# A helical minibinder on a bacterial DUF3303 protein

The starting design was a 63-residue minibinder that laid two helices and their connecting loop against a bacterial DUF3303 domain-containing protein. All structures and binding effects here came from computation, not measurement.

Target sequence: MKFMLSWRLHQEKRQAALKGFSEMTAADDAADMGDNIRLIGRWHDVAGGTGVAIFESDDAIAISKWALNWIPVLDAVVTPVLDDEETRALGKTRS

Starting binder: DRILRRVYKRAIMAVIAATSDPRILDEAFAQAREVLDRFRRNGGSEADYRREMAAIVEGVRRQ

This is the structural model for those sequences.
Amino acid sequence: MKFMLSWRLHQEKRQAALKGFSEMTAADDAADMGDNIRLIGRWHDVAGGTGVAIFESDDAIAISKWALNWIPVLDAVVTPVLDDEETRALGKTRS
Amino acid sequence: DRILRRVYKRAIMAVIAATSDPRILDEAFAQAREVLDRFRRNGGSEADYRREMAAIVEGVRRQ
Repeated sequence: MKFMLSWRLHQEKRQAALKGFSEMTAADDAADMGDNIRLIGRWHDVAGGTGVAIFESDDAIAISKWALNWIPVLDAVVTPVLDDEETRALGKTRS
Repeated sequence: DRILRRVYKRAIMAVIAATSDPRILDEAFAQAREVLDRFRRNGGSEADYRREMAAIVEGVRRQ
């Protein structure tokens, strides 16, 4: 299943988080996500202190643990999403 | 290597949570990078690695 994690950095943590993210690598992110979360893509609204990550998982506990690692510095929402192909397939089954 | 990187990322996150001072951030991040790189090169116990990372975080919290 695909999800979107939307985040908003706490205002006082925006610069520290950017600095900290710049220290970390993709390998560090992958180790933190583990085998049960696959990142599809992540986009940062640096000026707004927000962003989104699209990922796949079927493990709600893994998703929650991953989001909880960040909550001291940001607020996050996780929302189920579909890509274009999945959305078209869903639409074709409606009669 | 996966465990080393996971602990490292969590140490970075804890430092970010503990301070916004850029000088403290720079020093703590450099210390954490050195610990990660040293254990990746030389090995060592997971307990010792976790202890060293926790000491960095605790040092930041005391400032």

Binder helix 1 supplied most of the interface. Its basic R2, R5, K9 and R10 faced an acidic stretch of the target comprising D28, D29, D32 and D35. Further along, binder I12, M13 and I16 covered a less polar surface formed by target A16, A17, G20, M24, W70 and V73. The loop reached target E12, and helix 2 ran back across target K19 and E23.

## 1. R2I, K9Y and I16Y

Binder R2 had paired with target D35, while K9 bridged to target D29 and D32 and lay against M24 and W70. Binder I16 had covered target A16, A17, G20 and V73. When R2I, K9Y and I16Y were introduced, the predicted complex was far weaker. The mutant could not be placed reliably. Lost charge pairing and crowding by the tyrosines were both plausible causes.

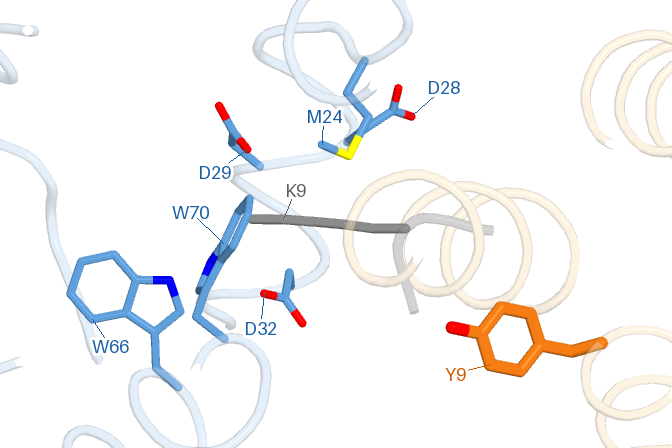
K9Y laid onto the earlier pose near target M24, D29, D32 and W70, with the old side chain gray, the new one orange and target residues blue. The close-ups each come from a single predicted structure, whose polar contacts are dashed; the discussion ignores those that don't recur across predictions.

## 2. R5Y and F29Y

Binder R5 had rested on target A27 and formed a salt bridge with D28, and binder F29 had lain across target K19, G20 and E23. After R5Y and F29Y, the binder was predicted to bind far more loosely. Its position was uncertain, so I could not tell whether the lost charge or the added hydroxyl at 29 mattered more.

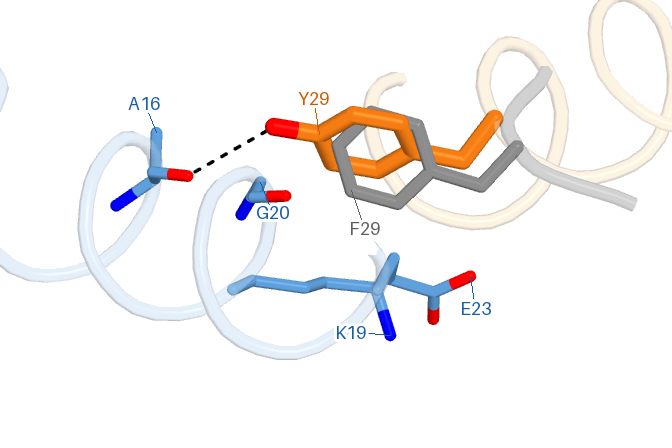
F29Y beside target A16, K19, G20 and E23.

## 3. Y8S, R10K and L25M

Binder Y8 had leaned on target D28, R10 had paired with target D32, and L25 had touched target A16 and K19. With Y8S, R10K and L25M in place, the modelled binder appeared to fall far short of the running best. No dependable arrangement emerged. Removing the aromatic ring was the largest chemical change, but its effect was not isolated.

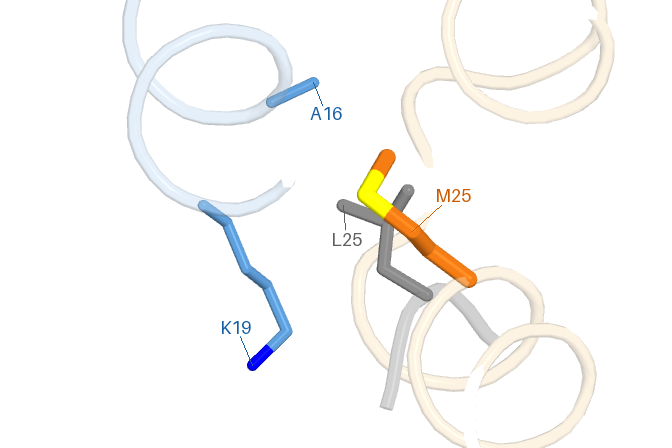
L25M beside target A16 and K19.

## 4. R5H

This mutation replaced only the binder arginine that met target A27 and D28. In prediction, the R5H variant looked like neither a better nor a worse binder than the running best, and it was not kept. Histidine still touched A27 and hydrogen-bonded to D28. Binder R33 gained a salt bridge to that aspartate, and binder M13 reached target N69, which may together have offset the lost arginine.

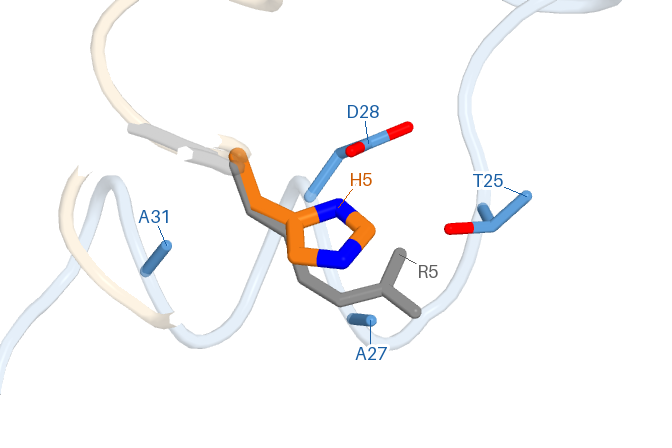
R5H among target T25, A27, D28 and A31.

## 5. T19D

T19, in the binder's loop, had only grazed target K13 and A16. The expected effect of T19D on affinity was detrimental. An aspartate near a lysine might have seemed attractive, but there was no trustworthy pose to explain the result. Repulsion from target E12 or an altered loop shape was possible.

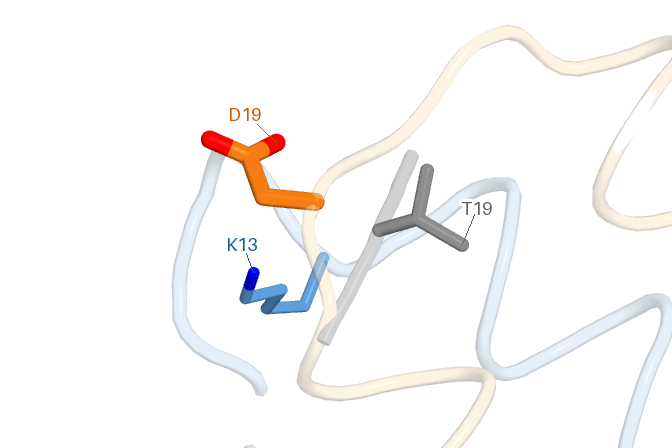
T19D next to target K13.

## 6. K9A

Binder K9 had set its aliphatic stem against target M24 and W70 and its charge against D29 and D32. Under K9A, computed binding was far worse. The binder found no convincing placement, suggesting that this design depended on the lysine's reach, charge or both.

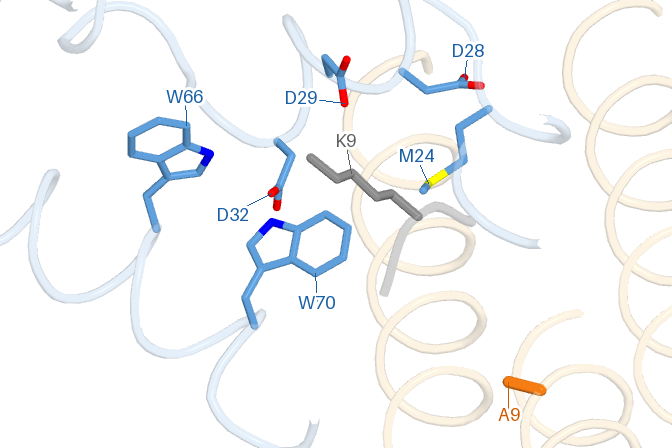
K9A laid onto the earlier pose, facing target M24, D29, D32 and W70.

## 7. R10D, A18G and S20T

Binder R10 had paired with target D32, A18 had brushed target K13, and S20 had hydrogen-bonded to the backbone of target E12. When R10D, A18G and S20T were introduced, the predicted complex was weaker. Binder D10 made no lasting contact, G18 remained marginal, and T20 lost the hydrogen bond. Binder K9 also lost its bridge to target D29, despite gains for binder R5, M13 and R33. I suspected repulsion between D10 and the acidic stretch, although glycine could also have loosened the helix.

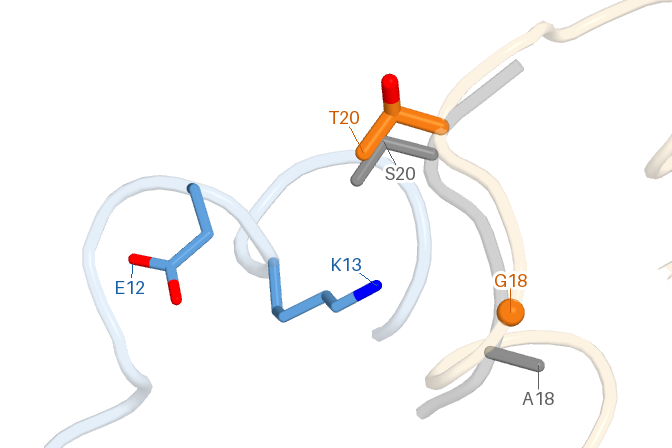
S20T and A18G near target E12 and K13.

## 8. R2K and D26L

Both original residues had formed salt bridges, binder R2 with target D35 and binder D26 with target K19. After R2K and D26L, the binder was expected to bind much more loosely. Its pose was unresolved. Lysine preserved a charge whereas leucine removed one, making D26L the likelier, though unproven, cause.

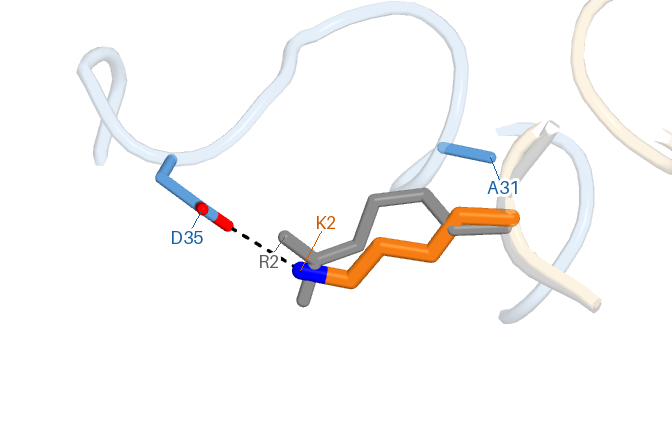
R2K near target A31 and D35.

## 9. R6F and L25K

Binder R6 had touched target A31 and hydrogen-bonded to its backbone, while L25 sat against target A16 and K19. With R6F and L25K in place, the modelled binder appeared to underperform the running best by a wide margin. The new contacts could not be read reliably. A lysine beside target K19 could have traded hydrophobic contact for repulsion, and phenylalanine may have fitted poorly at 6.

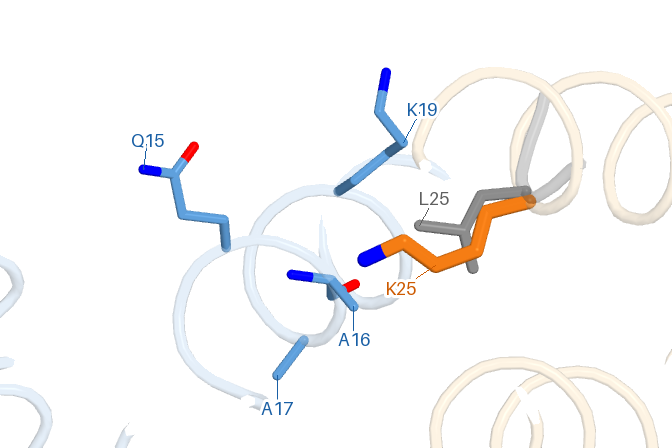
L25K laid onto the earlier pose beside target Q15, A16, A17 and K19.

## 10. R2Y, R5E and A17E

Binder R2 and R5 had paired with target D35 and D28, and the backbone of binder A17 had hydrogen-bonded to target K13. The R2Y, R5E and A17E variant looked like a worse binder than the running best in the prediction. Its placement was doubtful, but making helix 1 more negative probably suited the acidic target surface poorly.

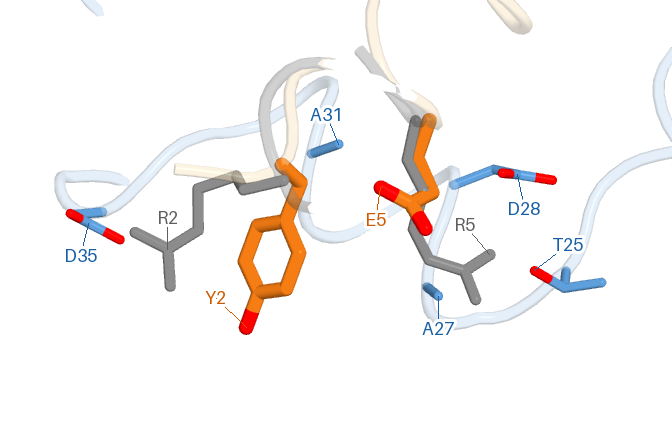
R5E and R2Y facing target A27, D28, A31 and D35.

## 11. K9A, I16L and D26T

Binder K9 had bridged to target D29 and D32, I16 had covered the patch around target A16, and D26 had paired with target K19. The computed effect of K9A, I16L and D26T on affinity was strongly detrimental. No clear binding geometry remained. K9A alone had already been very costly in this background, so little could be inferred about its companions.

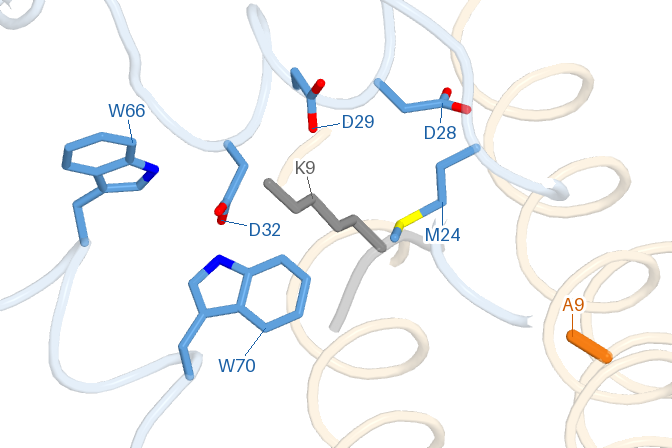
K9A overlaid on the earlier pose near target M24, D29, D32 and W70.

## 12. M13Q

Binder M13 had rested against target W70. Under M13Q, predicted binding was essentially unaffected, and the starting design remained the running best. Glutamine kept that contact and also reached target N69. Its similar length and flexibility probably let it stand in for methionine despite being polar.

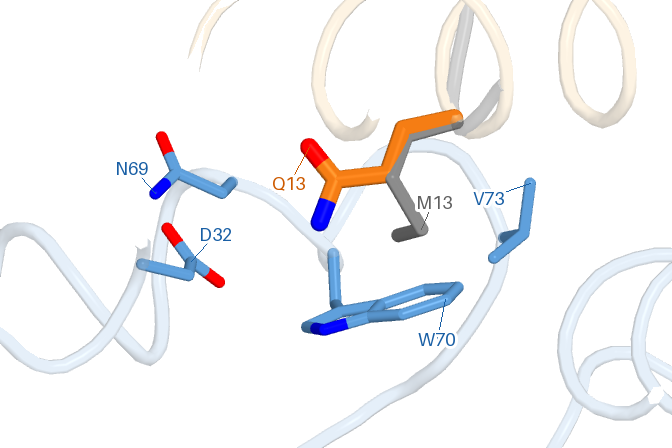
M13Q among target D32, N69, W70 and V73.

## 13. Y8F

The ring of binder Y8 had lain against target D28. When Y8F was introduced, the predicted complex was tighter, and this mutant became the running best. F8 itself only skimmed target E23 and D28. Elsewhere, binder K9 met target D28, binder M13 met target N69, and the backbone of binder T19 hydrogen-bonded to target K13. Removing the hydroxyl may have let the binder settle better, or avoided desolvating a polar group that lacked a partner.

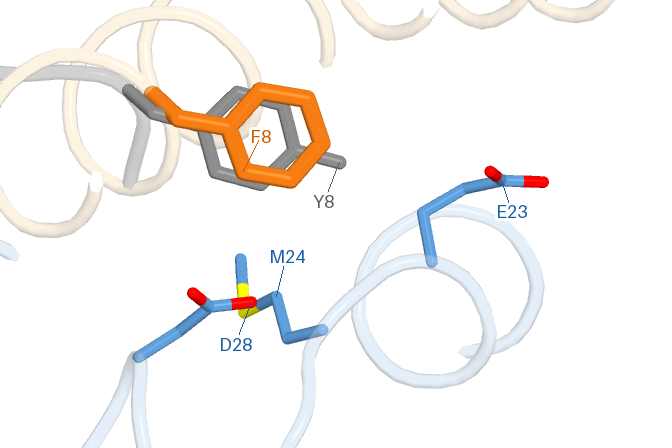
Y8F beside target E23, M24 and D28.

## 14. R6V and I16V

Binder R6 had hydrogen-bonded to the backbone of target A31, and I16 had spanned target A16, A17, G20 and V73. After R6V and I16V, the binder was predicted to bind tighter, and both joined Y8F in the running best.

V6 touched target A31 without the hydrogen bond. V16 kept target A16, A17 and its backbone bond to K13, but released G20 and V73. Binder R2 and R5 gained contact with target A31, and I12 with target E23, while R2 lost target D35 and K9 lost target D28 and W70. Smaller side chains may have seated the helix better on this alanine-rich surface, but neither mutation could be credited alone.

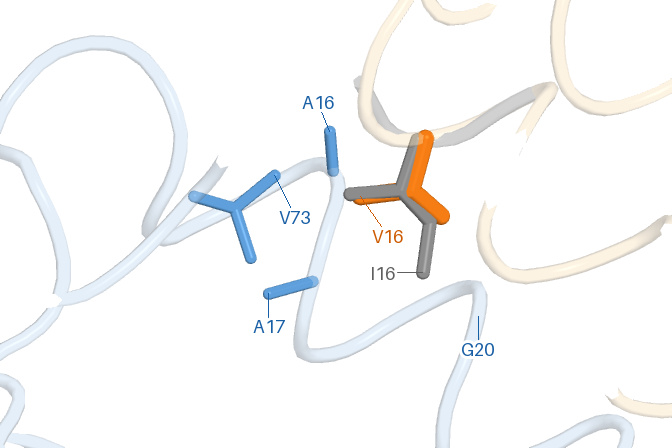
I16V against target A16, A17, G20 and V73.

## 15. K9A and S20N

Binder K9 still touched target M24 and bridged to D29 and D32, while binder S20 held the backbone of target E12. With K9A and S20N in place, the modelled binder appeared to lag far behind the running best. It had no well-defined pose. Losing the lysine seemed a sufficient explanation, leaving the part played by asparagine unknown.

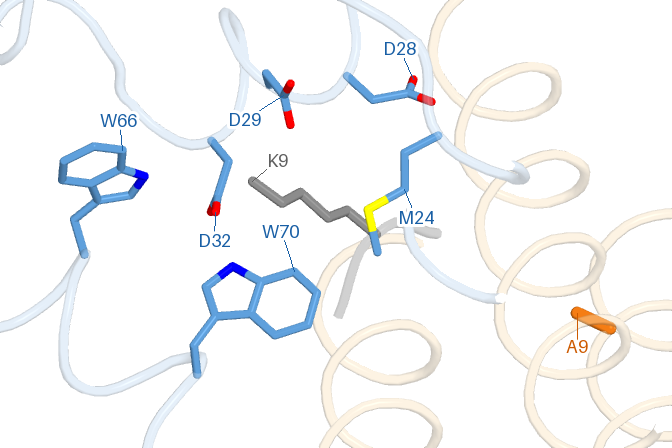
K9A placed on the earlier pose beside target M24, D28, D29 and D32.

## 16. K9A

Here the binder lysine facing target M24, D29 and D32 was replaced with S20 left intact. By prediction, the K9A variant looked like a far worse binder than the running best. Again it could not be positioned with confidence. The result suggested that this background still relied on K9, and that S20N was not needed to explain the preceding loss.

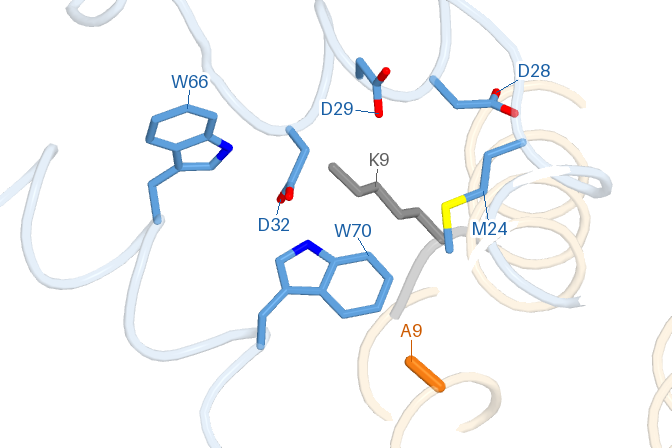
K9A superposed on the earlier pose among target M24, D29, D32, W66 and W70.

## 17. R5H, K9A and L36F

Binder R5 had touched target A27 and A31 and paired with D28, and K9 had bridged to target D29 and D32. Binder L36, on helix 2, had made no persistent target contact. The expected effect of R5H, K9A and L36F on affinity was beneficial, and all were carried forward.

H5 lay against target A27 and D28 and hydrogen-bonded to the latter. A9 made only glancing contacts, and F36 just reached target D28. Binder R2 traded target A31 for its old bridge to D35, F8 settled on target D28, and M13 reached target D32, while binder R33 lost a salt bridge to target E23.

K9A alone had been very damaging in this same background, so R5H, L36F or both apparently changed its cost. R5H had been neutral in the starting design, and L36F was never tried alone. The rings at 5, 8 and 36 may have offered another way to sit around target D28, but the contacts did not fully explain the reversal.

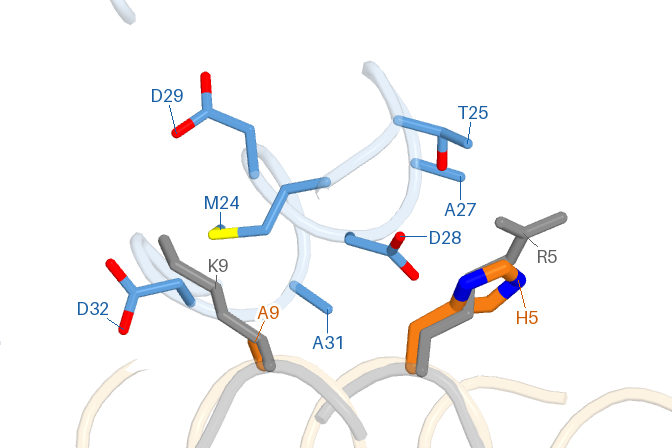
R5H and K9A facing target M24, A27, D28, D29 and D32.

## The final design and what the target favored

Mutant 17 was the best overall and was predicted to bind far better than the start. It carried R5H, R6V, Y8F, K9A, I16V and L36F.

Final binder: DRILHVVFARAIMAVVAATSDPRILDEAFAQAREVFDRFRRNGGSEADYRREMAAIVEGVRRQ

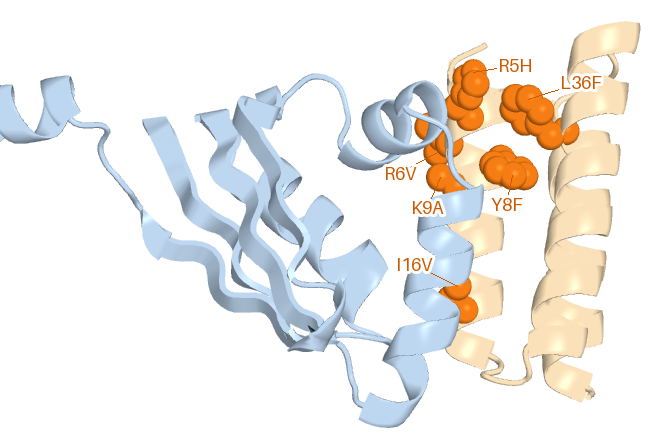
The whole final complex, with the target pale blue, the binder pale orange and side chains that differ from the start as orange spheres.

The predictions favored a largely nonpolar center, with binder I12, M13, V16, L25 and F29 covering the surface around target A16, G20, M24 and W70. They preferred phenylalanine to tyrosine at binder position 8 and compact valines at 6 and 16 as a pair, and they tolerated glutamine at 13.

Around that center, the best model kept complementary charges: binder R2, R10 and R33 against target D35, D32 and D28, and binder D26 against target K19. Binder position 5 suited arginine or histidine, either able to engage target D28. The binder backbone at 16, 17 and 19 held target K13, and S20 held target E12.

The predictions disfavored aspartate at binder position 19. They also went against acids at 5, 10 or 17, lysine at 25, tyrosine at 16 or 29, and loss of D26, although those were seen only in combinations. At position 9 they favored keeping lysine, with alanine accepted only alongside H5 and F36.